The target is an isochorismatase-like domain-containing protein, possibly just one domain of it, and the binder is a nanobody.

Target sequence: MAREALLVMEMLKDFVERGAPLEVPSARKILPKVKLRIEEARKKGIPVVYICDAHRAQDEEFKRWPAHAILGTKGAEVVEELKPQKTDFVVKKRRYSGFLGTDLDLLLKELKVEKLHLTGVLTNICVFFTAAEAAMRGYKVVVYRDSVAALSEKDHKFALDQLDQVLKIKVV

Starting nanobody: QVQLQESGGGLVQAGGSLRLSCAASGNTDSLNNMGWYRQAPGKEREFVAGISERYPLYADSVKGRFTISRDNAKNTVYLQMNSLKPEDTAVYYCAASLRGTFPLYWGQGTQVTVSS

Here is the predicted structure of the unmutated complex.
């Protein structure tokens, strides 16, 4: 049996909460499903890995997007509904992919993980690029359509179709 | 479409203060985040300050000296710049986002020059 991990991507106050700098309204709609998947993973002894933006104010991304999730601010914290436990892992990133410039690959190798379950935001950005990079690194990847969210339905659907049809990533 | 109009730039001596304003017009009903960026000669545009409905965020270089505030009734954002330094010399651009869309909308910019 392949060892597995659940990735909880960008479920941060600055993306999820009403009135936040980069609010994704549909992120609140997926909260119950993401919470359930976290609880199920813990019951099965599957590692839960939070992937969290932790930007510097000078990060290039802010030339295109509102400033958000700056390291050390409340906005960079995971929402209270999904608060990490001591046994969970937290990987901080400054770019779209959870692998780029982070310890994620090293962590997954140390845990002997071969299969990743992706949840969180945004379907067409951080989720998409992390899923694509994971597949290219040889991980088996599953994306849960009811546990990912984007700013628009068009981008959400396009990203899921690309994952399924082009990258052969299981979308359930 | 949202249009952004900056005002309040000018020449000021080091240690002085300026207050920038940026008024948003057009389709403002979904206006979410507003903020300020700056671009010094020969440098790339950099984040200065931003404000959502909830709270402000600041670049480290301006924290404690600059204050961003917002009048939602007027769809206007302000940048109070105190204790200005020559390093603050730049064109200051207003930026805004609409809920549910990317990327940022930009104003035309206003020059701030801080002399020794």
């Amino acid at each position: 049996m392949a060892r597995e991990a659940l990735l909880v991507m960008e479920m941060l106050k600055d993306f999820v909460e009403r009135g936040a700098p980069l609010e994704v309204p549909s992120a609140r709609k997926i909260l119950p499903k993401v919470k359930l998947r976290i609880e199920e993973a813990r019951k099965k002894g599957i590692p839960v890995v939070y992937i969290c933006d932790a930007h510097r104010a000078q990060d290039e991304e802010f030339k295109r997007w509102p400033a958000h999730a700056i390291l050390g601010t409340k906005g960079a914290e995971v929402v209270e509904e999904l608060k990490p436990q001591k046994t969970d892992f937290v990987v901080k990133k400054r770019r779209y992919s959870g692998f780029l410039g982070t310890d994620l690959d090293l962590l997954l190798k140390e845990l002997k993980v071969e299969k990743l379950h992706l949840t969180g935001v945004l379907t067409n950005i951080c989720v998409f690029f992390t899923a694509a990079e994971a597949a290219m690194r040889g991980y088996k990847v599953v994306v849960y359509r009811d546990s990912v969210a984007a700013l628009s339905e068009k981008d959400h659907k396009f990203a899921l179709d690309q994952l399924d049809q082009v990258l052969k990533i299981k979308v359930v | 479409q949202v249009q952004l109009q900056e005002s309040g730039g000018g020449l000021v001596q080091a240690g002085g203060s300026l207050r920038l304003s940026c008024a948003a017009s057009g389709n403002t009903d979904s206006l979410n985040n507003m903020g300020w960026y700056r671009q010094a000669p020969g440098k790339e545009r950099e984040f200065v300050a931003g404000i959502s409905e909830r709270y402000p965020l600041y670049a480290d270089s301006v924290k404690g000296r600059f204050t961003i505030s917002r009048d939602n009734a007027k769809n206007t954002v302000y940048l109070q710049m105190n204790s200005l330094k020559p390093e603050d010399t730049a064109v200051y651009y207003c930026a805004a986002s609409l809920r549910g869309t990317f990327p940022l909308y930009w104003g035309q910019g206003t020059q701030v020059t801080v002399s020794s």

The target site combines loop residues (E17 to E23, A57, Q58, W65 to H68, I70, T73 and L151) with helical ones (D14, E60, F62 to R64 and G75). Numbering is sequential along each chain, including the nanobody. All structures and binding effects here come from computation, not measurement. Each mutant carries substitutions in the nanobody and is compared with the current lead, initially the starting sequence.

Problem: What happens when N32K in CDR1 is combined with Y55R in CDR2?

Solution: Predicted binding is unchanged, and neither substitution is kept. N32 hydrogen-bonds to the backbone of target P21, whereas lysine bonds to that of A20 and forms a salt bridge with target E23. R55 trades tyrosine's hydrogen bond to target D14 and packing on P21 for salt bridges with D14 and E17. Binder R99 loses its own bridge to E23, which may offset the gains.

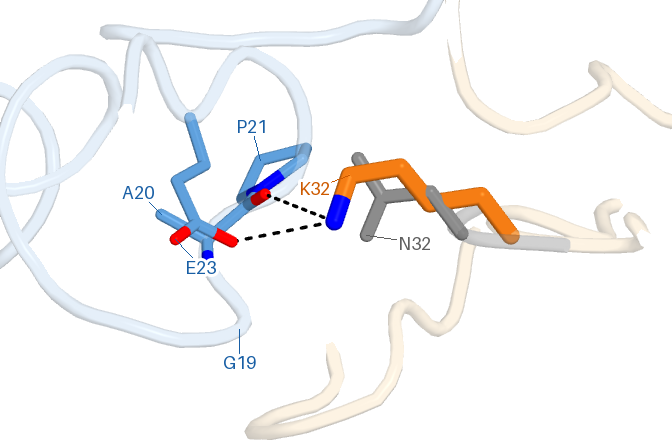
N32K near target G19, A20, P21 and E23, with the old side chain gray, the new one orange and target residues blue. Each close-up shows one of several predicted models, with close polar atoms joined by dashes; a bond that most other predictions lack is treated as absent in the text.

Problem: How does T101N in CDR3 fare?

Solution: It ranks about the same, so the lead stands. Threonine only grazes target L151 and asparagine makes no lasting contact, suggesting that this side chain contributes little.

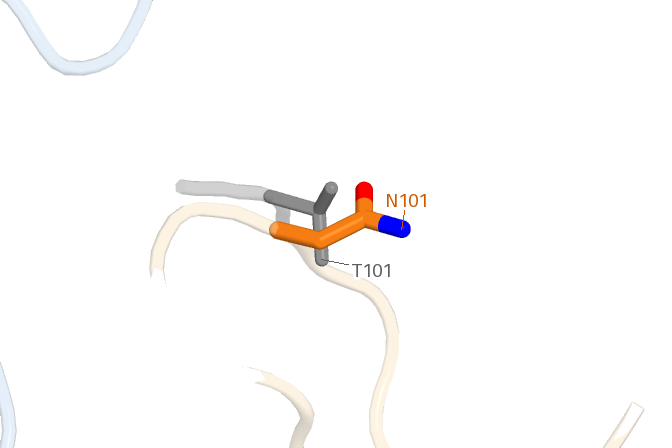
T101N, with no target residue close enough to be drawn.

Problem: What does G100L do in CDR3?

Solution: The calculation is indifferent, and glycine stays. Glycine merely brushes target L151, while leucine packs against target P25. The salt bridge from binder R99 to target E23 disappears, so one contact may simply replace another.

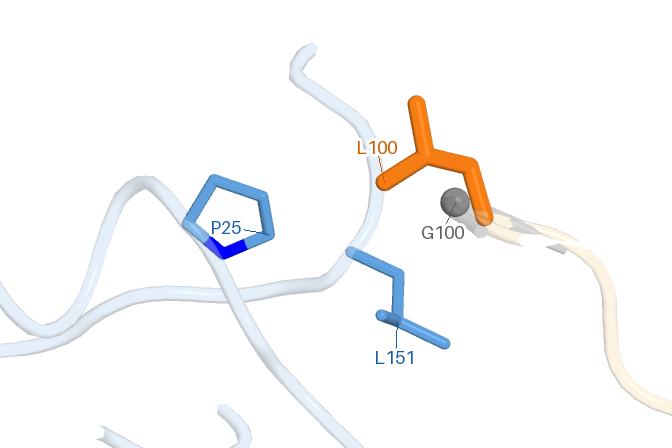
G100L with target P25 and L151.

Problem: What is the joint effect of F102Y and P103R in CDR3?

Solution: Predicted binding is improved, and this mutant becomes the current lead. F102 lies against a hydrophobic patch of target L22, W65, L122, I125 and L151. Tyrosine retains W65, I125 and L151, and its hydroxyl allows hydrogen bonds to target N124 and D155. R103 gives up proline's packing on W65 and finds no steady partner. The tyrosine is a plausible source of the gain, but the substitutions cannot be credited separately.

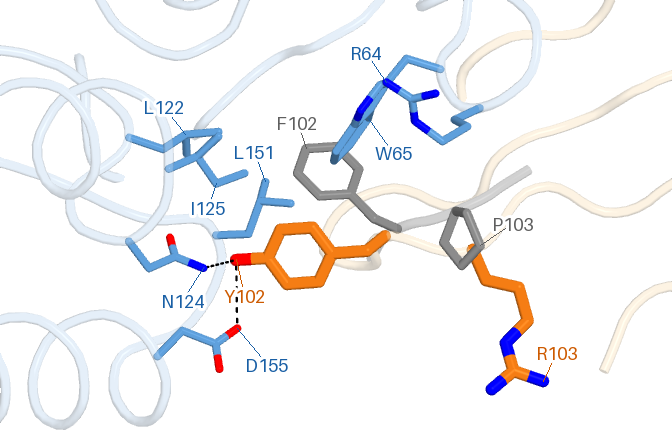
F102Y and P103R with target residues including W65, N124, I125, L151 and D155.

Problem: How does Y55R behave on its own?

Solution: Predicted binding holds level, and the lead is retained. Arginine replaces the hydrogen bond to target D14 with salt bridges to D14 and E17, and packs on target K74. Exposed charges are already well solvated by water, so pairing them may bring little net benefit.

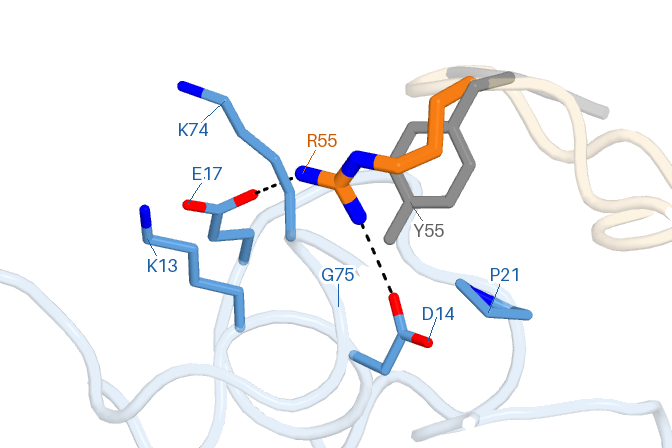
Y55R with target residues including D14, E17 and K74.

Problem: Does A59S in CDR2 matter?

Solution: The ranking is essentially unchanged, so alanine remains. Both side chains only skim target A57, and the added hydroxyl finds no partner on the target.

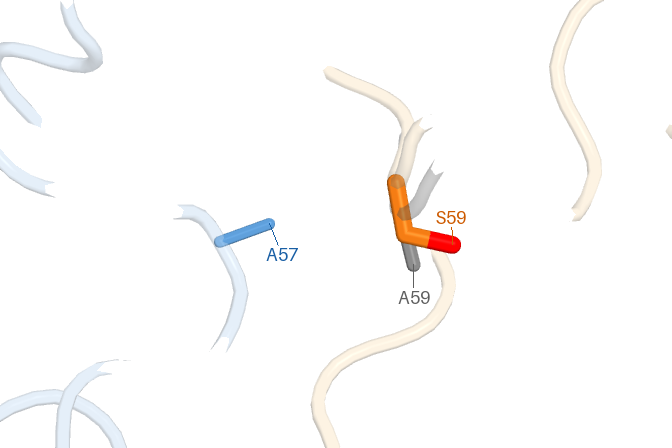
A59S beside target A57.

Problem: What follows from S52G in CDR2?

Solution: This mutant is predicted to bind more weakly and is dropped. Serine hydrogen-bonds to the backbone of target G19 and packs on P21, while glycine holds neither contact. A small hydroxyl-bearing side chain appears well suited to this loop's exposed backbone.

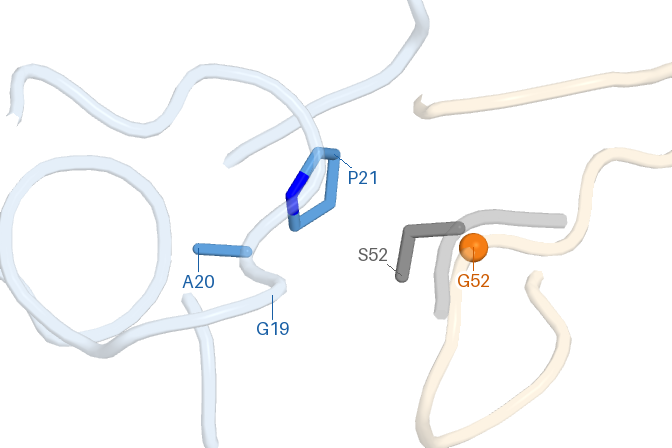
S52G with target G19, A20 and P21.

Problem: How do N32L in CDR1 and Y102L in CDR3 fare together?

Solution: Predicted binding is unchanged, and neither is carried forward. L32 exchanges hydrogen bonds to the backbone of target A20 and P21 for packing on G19, while binder N33 picks up a bond to P21. L102 loses the hydrogen bonds to target N124 and D155 but packs on L22, W65 and L151. Hydrophobic contact may suffice there, although opposing effects could be canceling.

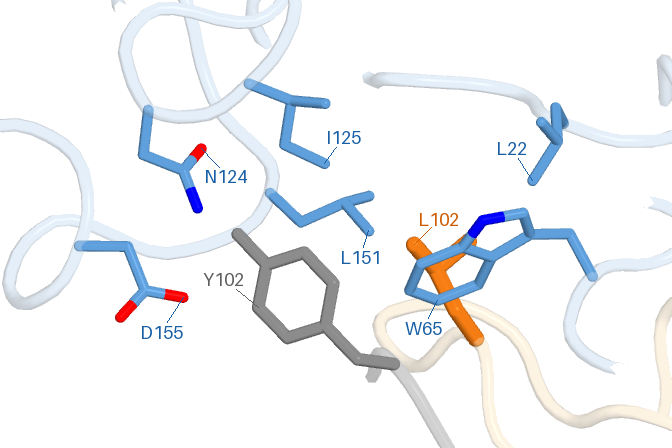
Y102L with target residues including L22, W65, N124, L151 and D155.

Problem: What does Y102R do in CDR3?

Solution: It is predicted to destabilize the complex, so tyrosine stays. Arginine still packs on target W65, I125 and L151, but lacks the hydrogen bonds to N124 and D155. Binder Y37 also loses its packing on target F62. Since the leucine mutant lacks those bonds too, the likelier cost is placing a charge against a hydrophobic patch.

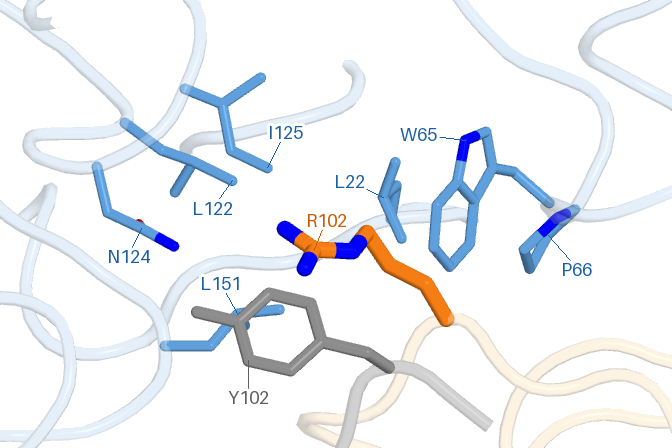
Y102R with target residues including W65, I125 and L151.

Problem: What is the effect of N32H in CDR1?

Solution: Predicted binding is greatly improved, making this the current lead. Asparagine bonds to the backbone of target A20 and P21; histidine keeps the A20 bond and packs on G19, while binder N33 bonds to P21. A ring that both packs and hydrogen-bonds may suit this loop, as the lysine and leucine tried here each make just one of these backbone or packing contacts. Elsewhere, binder F47 replaces L57 against target I70, and binder Y102 gains packing on target L22 but loses its bonds to N124 and D155. These shifts do not fully explain so large a gain.

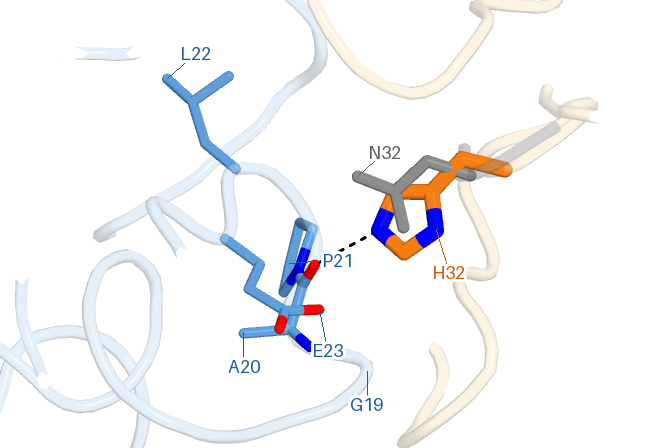
N32H along the target loop from G19 to E23.

Problem: How does L104T in CDR3 compare?

Solution: It is strongly disfavored by the calculation and discarded. Leucine packs across target R64, W65 and P66, whereas threonine offers only a hydrogen bond to the R64 backbone. The shorter, polar side chain probably leaves too much of this surface uncovered.

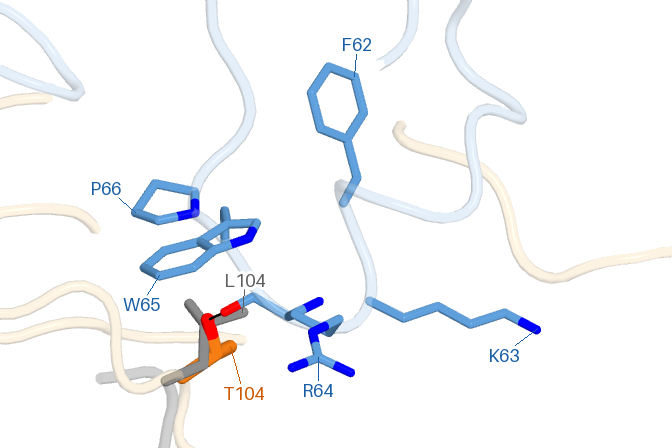
L104T with target F62 through P66.

Problem: What does Y55R do alongside H32?

Solution: Predicted binding stays about the same, as does the lead. A salt bridge to target E17 replaces the hydrogen bond to D14, apparently an even trade. Binder L57 regains target I70, while binder S52 loses its packing on target P21.

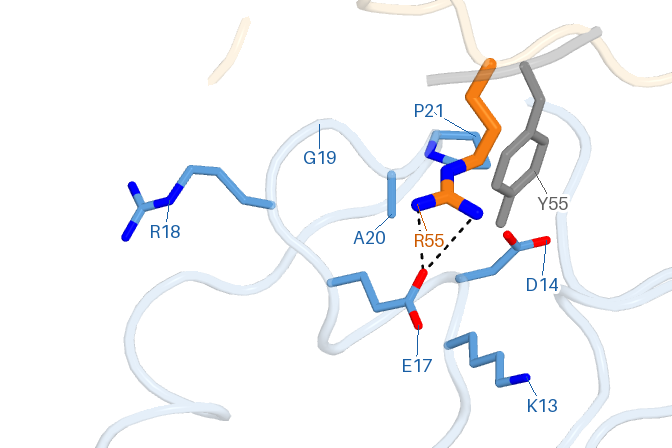
Y55R with target residues including D14, E17 and P21.

Problem: What comes of pairing N33I in CDR1 with R54Y in CDR2?

Solution: The mutant ranks far lower and is set aside. In the lead, N33 bonds to the backbone of target P21 and packs on P21 and P66, while R54 lies along target E17, G19 and A20, forming a salt bridge with E17. Isoleucine cannot make that side-chain bond, nor tyrosine that bridge. However, the mutant cannot be placed reliably on the target, so its contacts are unknown and either substitution could be responsible.

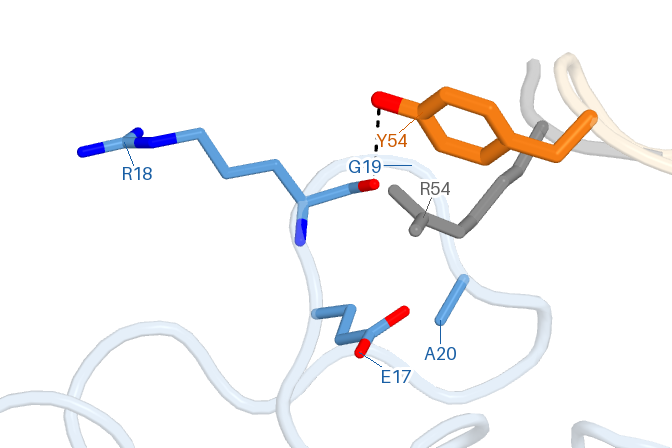
R54Y with target E17 through A20.

Problem: How does L57N in CDR2 affect the complex?

Solution: It is predicted to bind much more weakly, so leucine is kept. Leucine packs against target A67 and T73, but asparagine makes only glancing contact with target D14, P21 and T73. This spot seems to need nonpolar packing that an amide cannot supply.

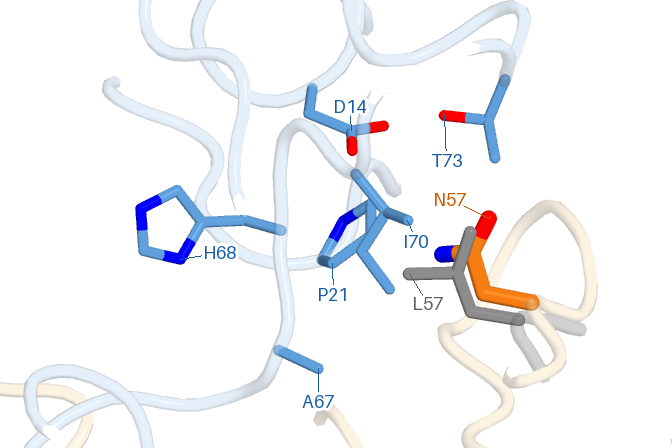
L57N with target residues including D14, P21, A67 and T73.

Problem: What happens with S52F and L57F together in CDR2?

Solution: Predicted binding is sharply reduced, and the lead stands. The substitutions remove the serine that bonds to target G19 and the leucine resting on target A67 and T73. The aromatic rings may crowd the interface, but no trustworthy binding arrangement emerges, leaving both the cause and each substitution's share uncertain.

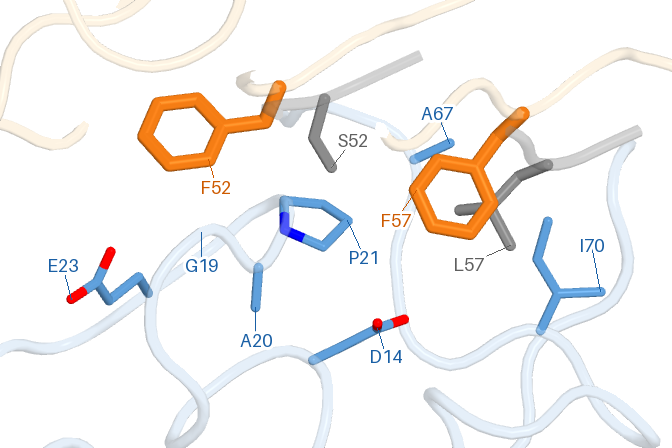
S52F and L57F with target residues including G19, P21, A67 and I70.

Problem: What does N33T do in CDR1?

Solution: It is predicted to stabilize the complex and becomes the current lead. Threonine gives up asparagine's hydrogen bond and packing with target P21 but still rests on P66. Meanwhile, binder F47 gains packing on target F62, binder S97 packs on target P66, and the backbone of binder T101 bonds to target R64. The compact side chain may let its neighbors settle closer.

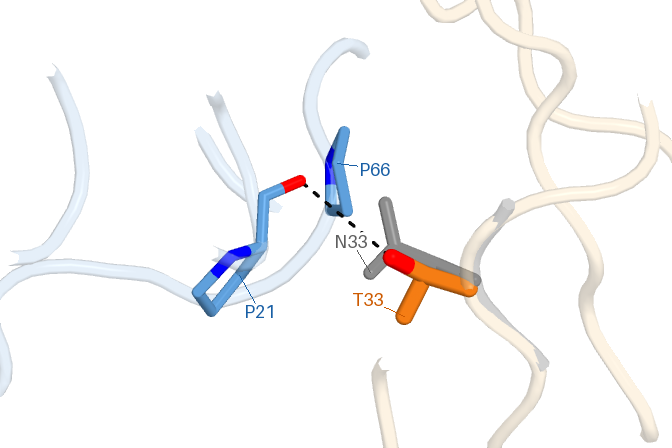
N33T with target P21 and P66.

Problem: How does Y55R fare with both H32 and T33 present?

Solution: Predicted binding is unchanged, and tyrosine remains. Arginine swaps the hydrogen bond to target D14 and packing on P21 for salt bridges with D14 and E17 and packing on A20. Binder R54 loses its bridge to E17, suggesting that the arginines compete, and binder E44 loses its bridge to target K63.

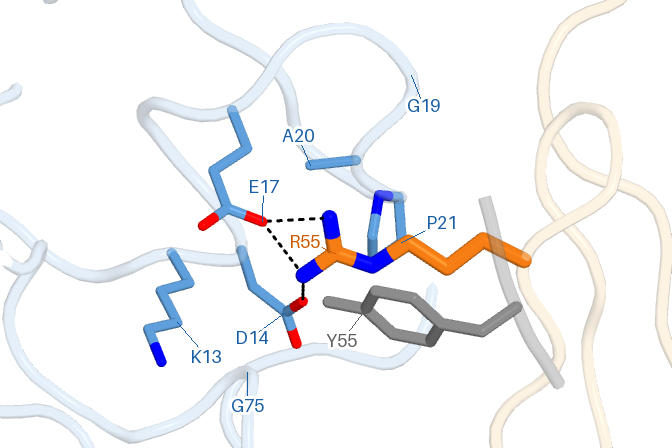
Y55R with target residues including D14, E17, A20 and P21.

The best design overall carries N32H, N33T, F102Y and P103R. It ranks far higher than the start, and its interface is predicted with confidence.

Final nanobody: QVQLQESGGGLVQAGGSLRLSCAASGNTDSLHTMGWYRQAPGKEREFVAGISERYPLYADSVKGRFTISRDNAKNTVYLQMNSLKPEDTAVYYCAASLRGTYRLYWGQGTQVTVSS

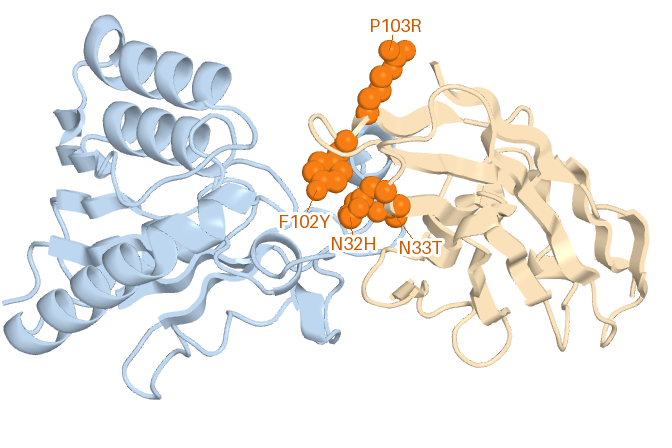
The final complex, with the target pale blue, the binder pale orange and side chains that differ from the start as orange spheres.

The predictions favor a binder that grips both the target's G19 to P21 loop and the surface around its W65 and P66. The loop prefers side chains that hydrogen-bond to backbone, with histidine at binder position 32 and serine at 52. Target P66 suits a compact threonine at 33. Nonpolar packing appears central: leucine at 104 covers target R64 to P66, leucine at 57 rests on target T73, and an uncharged residue at 102, such as tyrosine, meets target L22, W65 and L151. Binder framework residues Y37 and F47 cover target F62, and binder R54 pairs with target E17, though none is tested alone.

The calculation disfavors shorter polar replacements for either leucine, arginine at 102 and glycine at 52, as well as the combinations S52F with L57F and N33I with R54Y. Salt bridges from position 55 and the substitutions tried at 59, 100 and 101 bring no predicted advantage.